Substitutions in an antibody Fv against an ABM domain-containing protein

The target is an ABM domain-containing protein, whose residues appear without a prefix: MDINHGFHATMTAQPGKGDALVELLLNAPALSNSDCVVFLVGRSAANSDVVFVTEGWTSQEAHGRFFASEAAKAYIAQFGPLVDGDAQYVDEVPVGGKAAIK

The starting Fv has heavy (H:) and light (L:) chains, each numbered sequentially: VH: EVQLVQSGAEVKKPGESLKISCKGSGYTNSNTYTGWVRQMPGKGLEWMGDILIVVSETTYSEKFKVQVTISADKSISTAYLQWSSLKASDTAMYYCARGGDDLISAYRGAFHYWGQGTLVTVSS VL: DIVMTQTPLSLSVTPGQPASISCRSSQSIVDSNGYTYLHWYLQKPGQSPQLLIYKISKRASGVPDRFSGSGSGTDFTLKISRVEAEDVGVYYCSQFLGFLYTFGQGTKVEIK

In silico complex, binder last:
Amino acid sequence: MDINHGFHATMTAQPGKGDALVELLLNAPALSNSDCVVFLVGRSAANSDVVFVTEGWTSQEAHGRFFASEAAKAYIAQFGPLVDGDAQYVDEVPVGGKAAIK
Amino acid sequence: EVQLVQSGAEVKKPGESLKISCKGSGYTNSNTYTGWVRQMPGKGLEWMGDILIVVSETTYSEKFKVQVTISADKSISTAYLQWSSLKASDTAMYYCARGGDDLISAYRGAFHYWGQGTLVTVSS
Amino acid sequence: DIVMTQTPLSLSVTPGQPASISCRSSQSIVDSNGYTYLHWYLQKPGQSPQLLIYKISKRASGVPDRFSGSGSGTDFTLKISRVEAEDVGVYYCSQFLGFLYTFGQGTKVEIK
């Protein structure tokens, strides 16, 4: 399945909330969306309250439709109490590579 | 830097159509709602509605939903506000605005960025 | 519909003195996760509005620390600890709930 749109997000959890933030991300409605091809959650090795997310989608339009969905709205609203400051969010155009998730 | 550049001022007659534009640039997040805000001469701000440009999903204020059409062309990152038949009471300054690039602000947090405004004057 | 009511509608302030603007919603604007999307904007004479404070108390980028926001439920306040000449203009509160925005009617701040 082709990946034609992606983004990276960096989130800093409230102190001690890194585990809760990761749990919220690993229950994302995007995980059951067939247009979401890559959904990778990582933690900073130096600070476990810093969390990185990499997403890859079949198209920008598919991601936008998910973003506008009721499920996404309810999900995104849960981030406020867990995140310290603003979550950095950068769109990207995937150009290639390999993903192997065990 | 994020910029919203609106089309120029318009002088129109009642009954004429009009479409004004708001072109965005400098974003790091394309999934951000762009809103339209009216300010009548000497009056306060009124939210008219917004659009998610990437999929043309719109939300309208009940007051404005039959008066205007909000649309977009995602290929040029541009939102539009359109009247099919202008009235003198449409004379106002019209602003576009959008949220910040972070996830929550982009969703529905606040209007972090504003266009310069488009003055529309409708008179006989 | 949620109505945002600002008081006062006009305020004349001696430079260097504090100012306080109240914003009241017609009903609670707290969402189901305990968030309140209450924001403050300044429109300086002849300019577009600019965001000052978002989510009750967060200052937007470049906003001096003499501006602060507070409140909960239905009652919100913008404070300017020391008004300067550049702070003149109309201040608006706004809310977002249920995918709708509503602005207050505005508070004009002048230097006397």

All structures and binding outcomes described here are computed predictions rather than measurements.

What does H:Tyr33Phe/H:Asp102Glu do to the starting design? H:Tyr33 rests against Phe67, while H:Asp102 touches Ala87 and the similarly charged Asp86.

Prediction: The variant underperforms in silico. H:Phe33 only grazes Phe67, and H:Glu102 only brushes Asp86 through Tyr89, so looser packing at either site may be responsible.

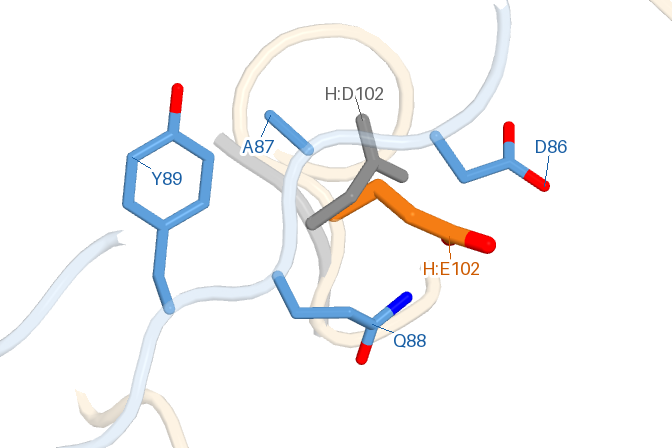
H:Asp102Glu beside Asp86 through Tyr89, with the old side chain gray, the new one orange and target residues blue. Dashes in these pictures mark polar contacts in a single prediction; the text counts only contacts that most of the models share.

What if the pair is instead H:Asp102Glu/L:Tyr35Trp? L:Tyr35, in CDR-L1, touches Gly80 and Pro81 and hydrogen-bonds to the Gly80 backbone.

Prediction: Predicted binding is unchanged. Tryptophan keeps both neighbors and moves the hydrogen bond to the Ala77 backbone. H:Glu102 stays near Asp86, so any repulsion probably persists.

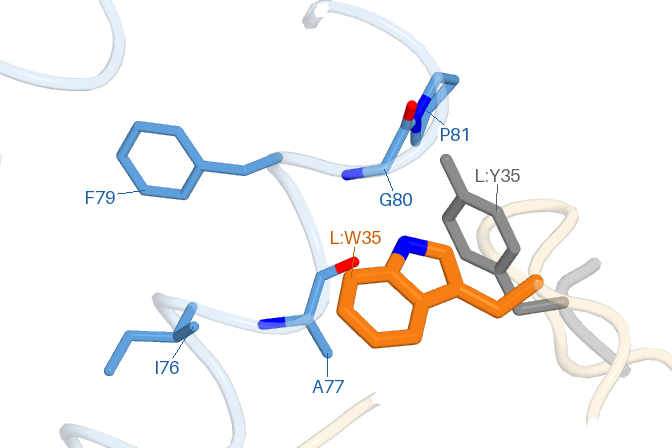
L:Tyr35Trp near Ala77, Gly80 and Pro81.

How does H:Ser30Thr/L:Tyr35Phe fare? H:Ser30, in CDR-H1, hydrogen-bonds to Gln60 and Asp91, and L:Tyr35 to the Gly80 backbone.

Prediction: It performs like the starting design in silico. Threonine retains a hydroxyl and the same bonds. Phenylalanine keeps the packing without the Gly80 bond, suggesting that bond matters little.

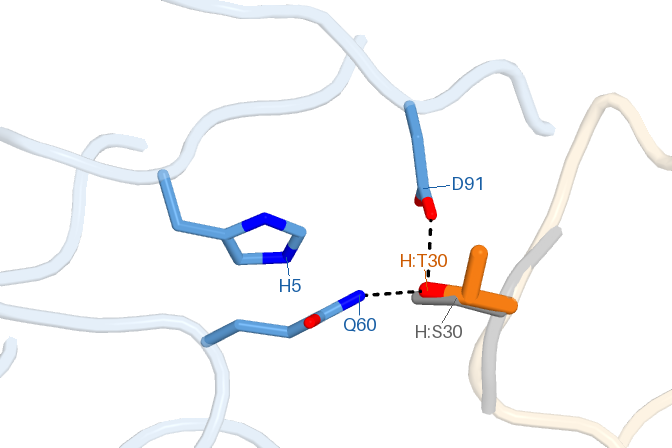
H:Ser30Thr beside Gln60 and Asp91.

What follows from H:Val54Asn/L:Asn33Phe? H:Val54, in CDR-H2, lies against Gln60, while L:Asn33 skims Ala77 and Gln78.

Prediction: Predicted binding is reduced. L:Phe33 settles against Ala77 and Gln78, but H:Asn54 scarcely reaches Gln60 and Glu61. Losing valine's nonpolar packing may outweigh what the ring adds.

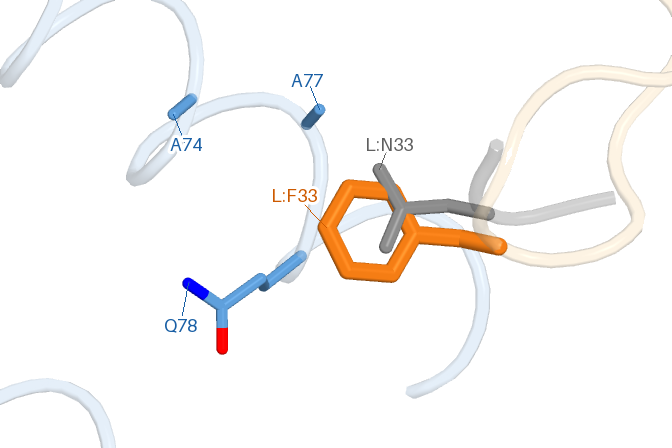
L:Asn33Phe near Ala77 and Gln78.

What happens with H:Val55Ile/H:Leu103Pro? H:Val55 meets a target helix at Glu61, Gly64 and Arg65, and H:Leu103, in CDR-H3, touches Ile76 and Tyr89.

Prediction: This variant is predicted to bind better and becomes the best design so far. Isoleucine keeps the same partners, proline contacts Phe67 and Tyr89, and H:Asp102 gains a hydrogen bond to the Ala87 backbone. Fuller packing against the helix or a stiffer loop could explain the gain.

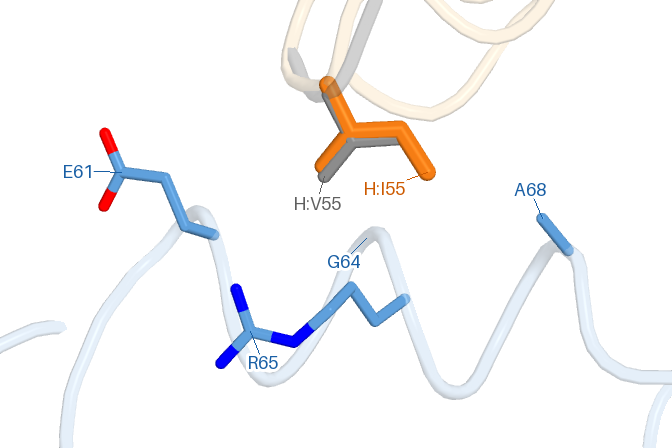
H:Val55Ile beside Glu61, Gly64 and Arg65.

On this new background, what does H:Ile104Val/L:Tyr35Ile do? H:Ile104 touches Phe79 and Val83, and L:Tyr35 now leans on Pro81 alone.

Prediction: Predicted binding stays about level. H:Val104 keeps Phe79 and trades Val83 for Tyr89, while L:Ile35 shifts to Gly80. These nonpolar contacts appear roughly interchangeable.

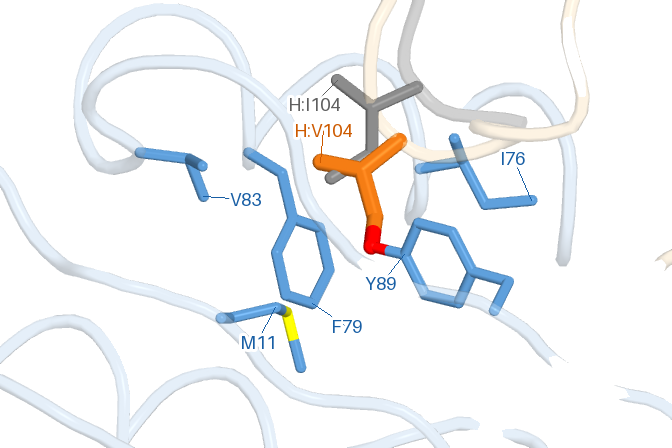
H:Ile104Val among Phe79, Val83 and Tyr89.

What about H:Asn31Leu/L:Tyr35Phe? H:Asn31 hydrogen-bonds to His63 and touches Phe67, while L:Tyr35 contacts Pro81.

Prediction: The variant roughly ties with the best design so far in silico. Leucine nestles against Phe7, His63 and Phe67, and L:Phe35 meets Ala77. The added packing may be offset by lost hydrogen bonds to His63 and Ala87.

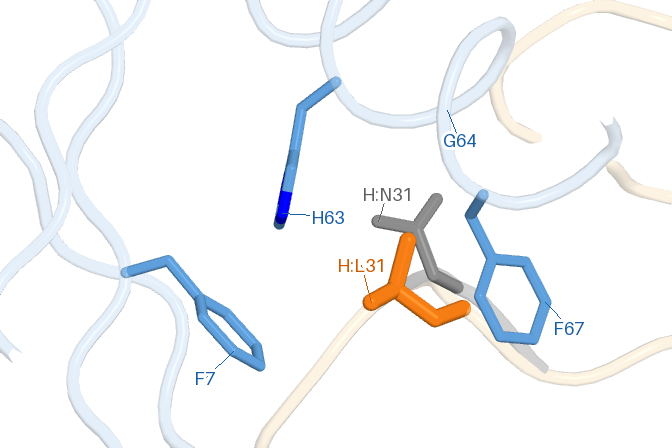
H:Asn31Leu beside Phe7, His63 and Phe67.

How does H:Asn31Leu/H:Ala110Pro compare? It again replaces the asparagine bonded to His63, along with a CDR-H3 alanine that has no lasting target contact.

Prediction: Predicted binding is essentially unchanged. Leucine reaches the same three rings, and proline stays off the target. H:Asp102 again loses its Ala87 bond while gaining Tyr89, so gains and losses may cancel.

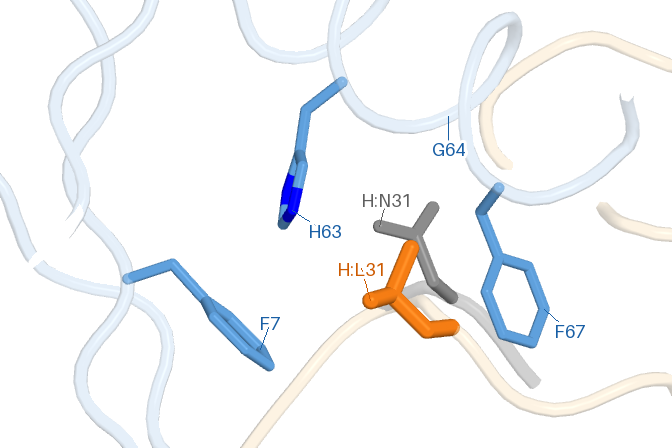
H:Asn31Leu with Phe7, His63, Gly64 and Phe67.

What comes of H:Leu52Arg/L:Tyr54Arg? H:Leu52, in CDR-H2, rests on Phe67, and the framework residue L:Tyr54 hydrogen-bonds to Asp86.

Prediction: Predicted binding is greatly reduced. L:Arg54 forms a salt bridge with Asp86, but H:Arg52 shifts to Ala68, and H:Tyr33 also loses Phe67. The charge pair probably cannot make up for lost nonpolar packing around that ring.

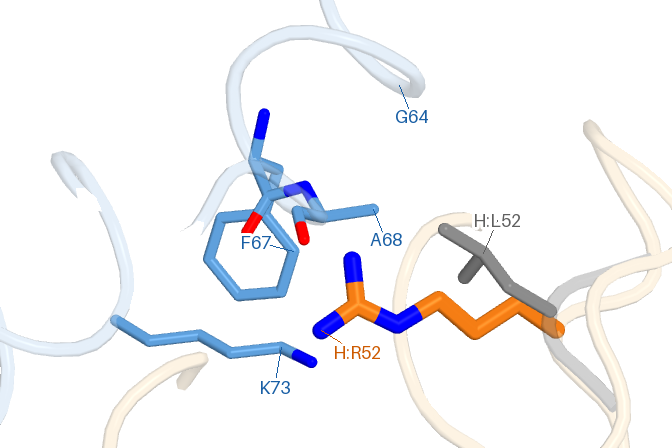
H:Leu52Arg near Phe67 and Ala68.

And H:Asn31Leu/H:Arg108Gln? Besides the asparagine bonded to His63, it replaces a CDR-H3 arginine that lightly brushes Ile76, Ala77 and Gly80.

Prediction: Predicted binding is improved, and both substitutions are carried forward. Leucine contacts Phe7, His63 and Phe67, and H:Gln108 makes no consistent target contact, but H:Ile104 gains Ile76 and H:Ala106 gains Phe67. H:Asp102 also leaves Asp86. Since the earlier leucine pairings are neutral, removing arginine may help the loop settle, though neither substitution is tested alone.

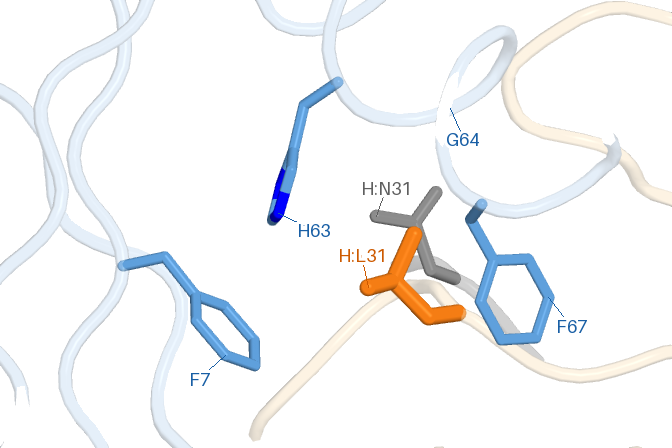
H:Asn31Leu facing Phe7, His63 and Phe67.

What is the effect of H:Pro103Ser/L:Tyr35Leu? The proline sits against Phe67 and Tyr89, and the tyrosine against Pro81.

Prediction: The variant is predicted to bind worse. Serine keeps both partners, and leucine moves to Gly80. H:Asp102 returns to the vicinity of Asp86, so a more flexible loop and renewed repulsion are possible causes.

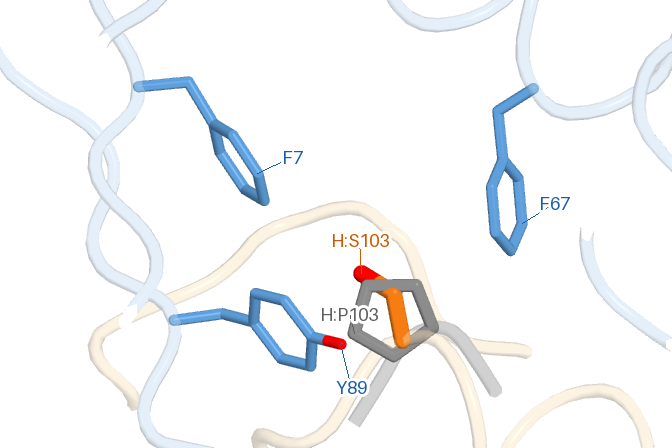
H:Pro103Ser beside Phe7, Phe67 and Tyr89.

How does H:Asn29Ser/L:Val30Ser perform? H:Asn29, in CDR-H1, lies against Phe7 and Tyr89, while L:Val30, in CDR-L1, has no regular target partner.

Prediction: Predicted binding is about the same. H:Ser29 only skims Tyr89 and Asp91, and L:Ser30 stays clear of the target. A new salt bridge between L:Lys58 and Asp86 may compensate for the thinner packing.

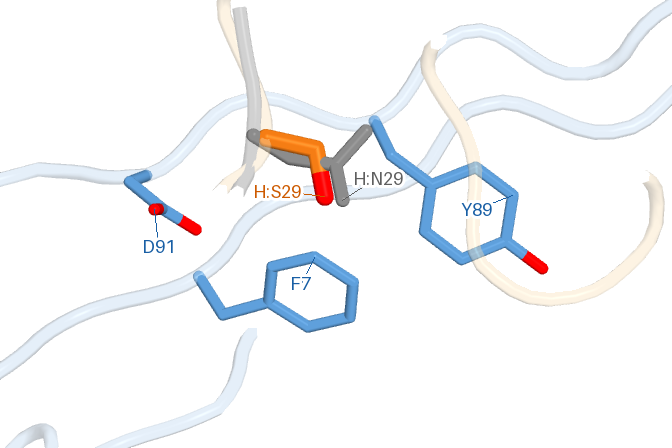
H:Asn29Ser near Phe7, Tyr89 and Asp91.

What does H:Leu31Val/H:Ile55His do? The leucine touches Phe7, His63 and Phe67, and the isoleucine lies along Glu61, Gly64 and Arg65.

Prediction: This pair underperforms by a wide margin in silico. The shorter valine misses Phe7, histidine loses Glu61, and neighboring H:Val54 lets go of Gln60. Poorer packing in both loops likely outweighs a new salt bridge between H:Glu57 and Lys73.

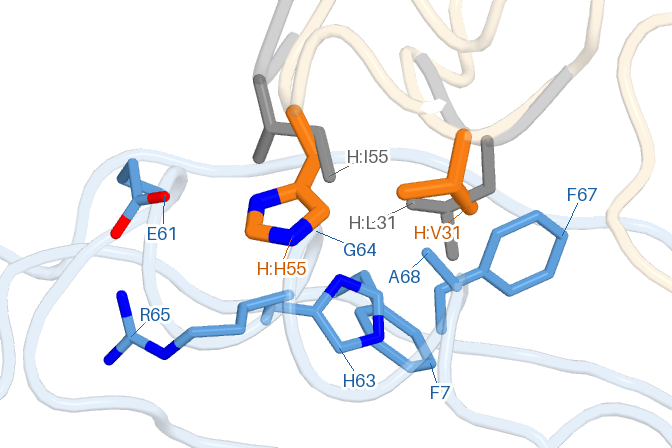
H:Leu31Val/H:Ile55His with Phe7, Glu61, His63, Arg65 and Phe67.

What happens with L:Ala60Phe/L:Tyr101Pro? The alanine is in CDR-L2 and the tyrosine in CDR-L3, and neither consistently touches the target.

Prediction: The variant outperforms the best design so far in silico, and both substitutions are kept. Neither new residue makes lasting contact with the target, so the contacts do not explain the gain. An indirect effect on loop shape or chain pairing is possible.

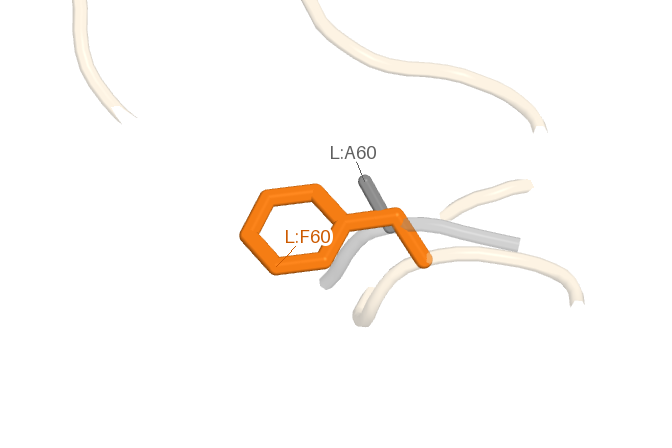
L:Ala60Phe, with no target residue close enough to be drawn.

How does H:Tyr33Trp/L:Tyr35Glu fare? H:Tyr33 leans on Phe67, and L:Tyr35 on Pro81.

Prediction: Predicted binding holds roughly steady. Tryptophan stays against Phe67, although H:Ala106 loses that contact, and glutamate only grazes Pro81. The result suggests that H:33 has room for a larger ring and that L:35 contributes little.

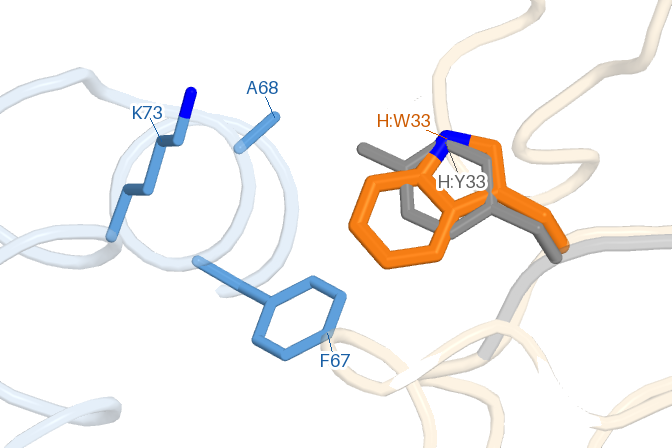
H:Tyr33Trp near Phe67, Ala68 and Lys73.

What follows from H:Ser30Arg/H:Pro103Trp? The serine hydroxyl bonds to Gln60 and Asp91, and the proline touches Phe67 and Tyr89.

Prediction: The variant is predicted to bind far worse. Arginine keeps only the bond from its backbone to Asp91. Tryptophan adds Met11, Ile76 and Phe79, but H:Leu31 loses Phe7 and H:Ile104 loses Ile76. Missing hydrogen bonds, crowding by bulky side chains, or both may be to blame.

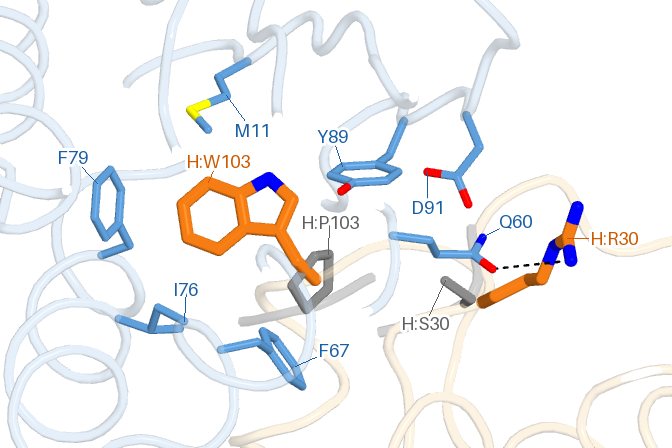
H:Ser30Arg/H:Pro103Trp with Met11, Gln60, Phe67, Ile76, Phe79, Tyr89 and Asp91.

The best design overall, predicted to bind far better than the start, carries H:Asn31Leu/H:Val55Ile/H:Leu103Pro/H:Arg108Gln/L:Ala60Phe/L:Tyr101Pro: VH: EVQLVQSGAEVKKPGESLKISCKGSGYTNSLTYTGWVRQMPGKGLEWMGDILIVISETTYSEKFKVQVTISADKSISTAYLQWSSLKASDTAMYYCARGGDDPISAYQGAFHYWGQGTLVTVSS VL: DIVMTQTPLSLSVTPGQPASISCRSSQSIVDSNGYTYLHWYLQKPGQSPQLLIYKISKRFSGVPDRFSGSGSGTDFTLKISRVEAEDVGVYYCSQFLGFLPTFGQGTKVEIK

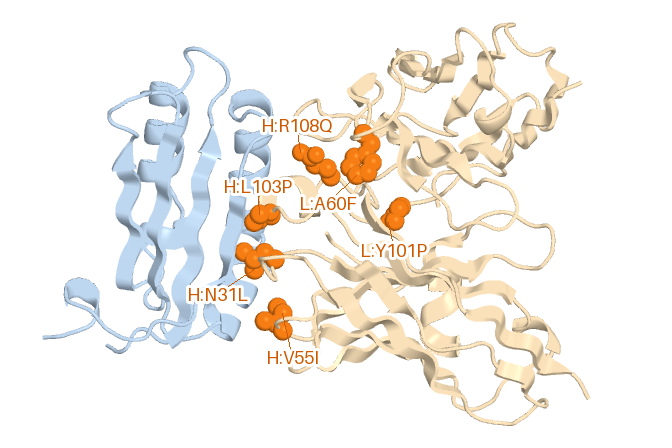
The final complex, with the target pale blue, the binder pale orange and side chains that differ from the start as orange spheres.

Against this target, the predictions favor close nonpolar packing, mostly from the heavy chain. Phe67 is central, surrounded by H:Leu31, H:Tyr33, H:Leu52, H:Pro103, H:Ala106 and H:Tyr107. The favored combination has leucine at H:31 to reach Phe7, branched aliphatic residues at H:54 and H:55 along the Gln60 to Arg65 helix, proline at H:103, and isoleucine or valine at H:104 against Phe79. A small hydroxyl side chain at H:30 bonds to Gln60 and Asp91, while H:Thr28 pairs with the strand from Tyr89 to Asp91. L:35 appears to accept many side chains.

Because every variant changes two residues, these individual preferences are inferences. The predictions disfavor pairs that put polar or charged residues at H:52, H:54 or H:55, shorten H:Leu31, replace H:Pro103, or give H:30 a long side chain, even when they add salt bridges or packing elsewhere.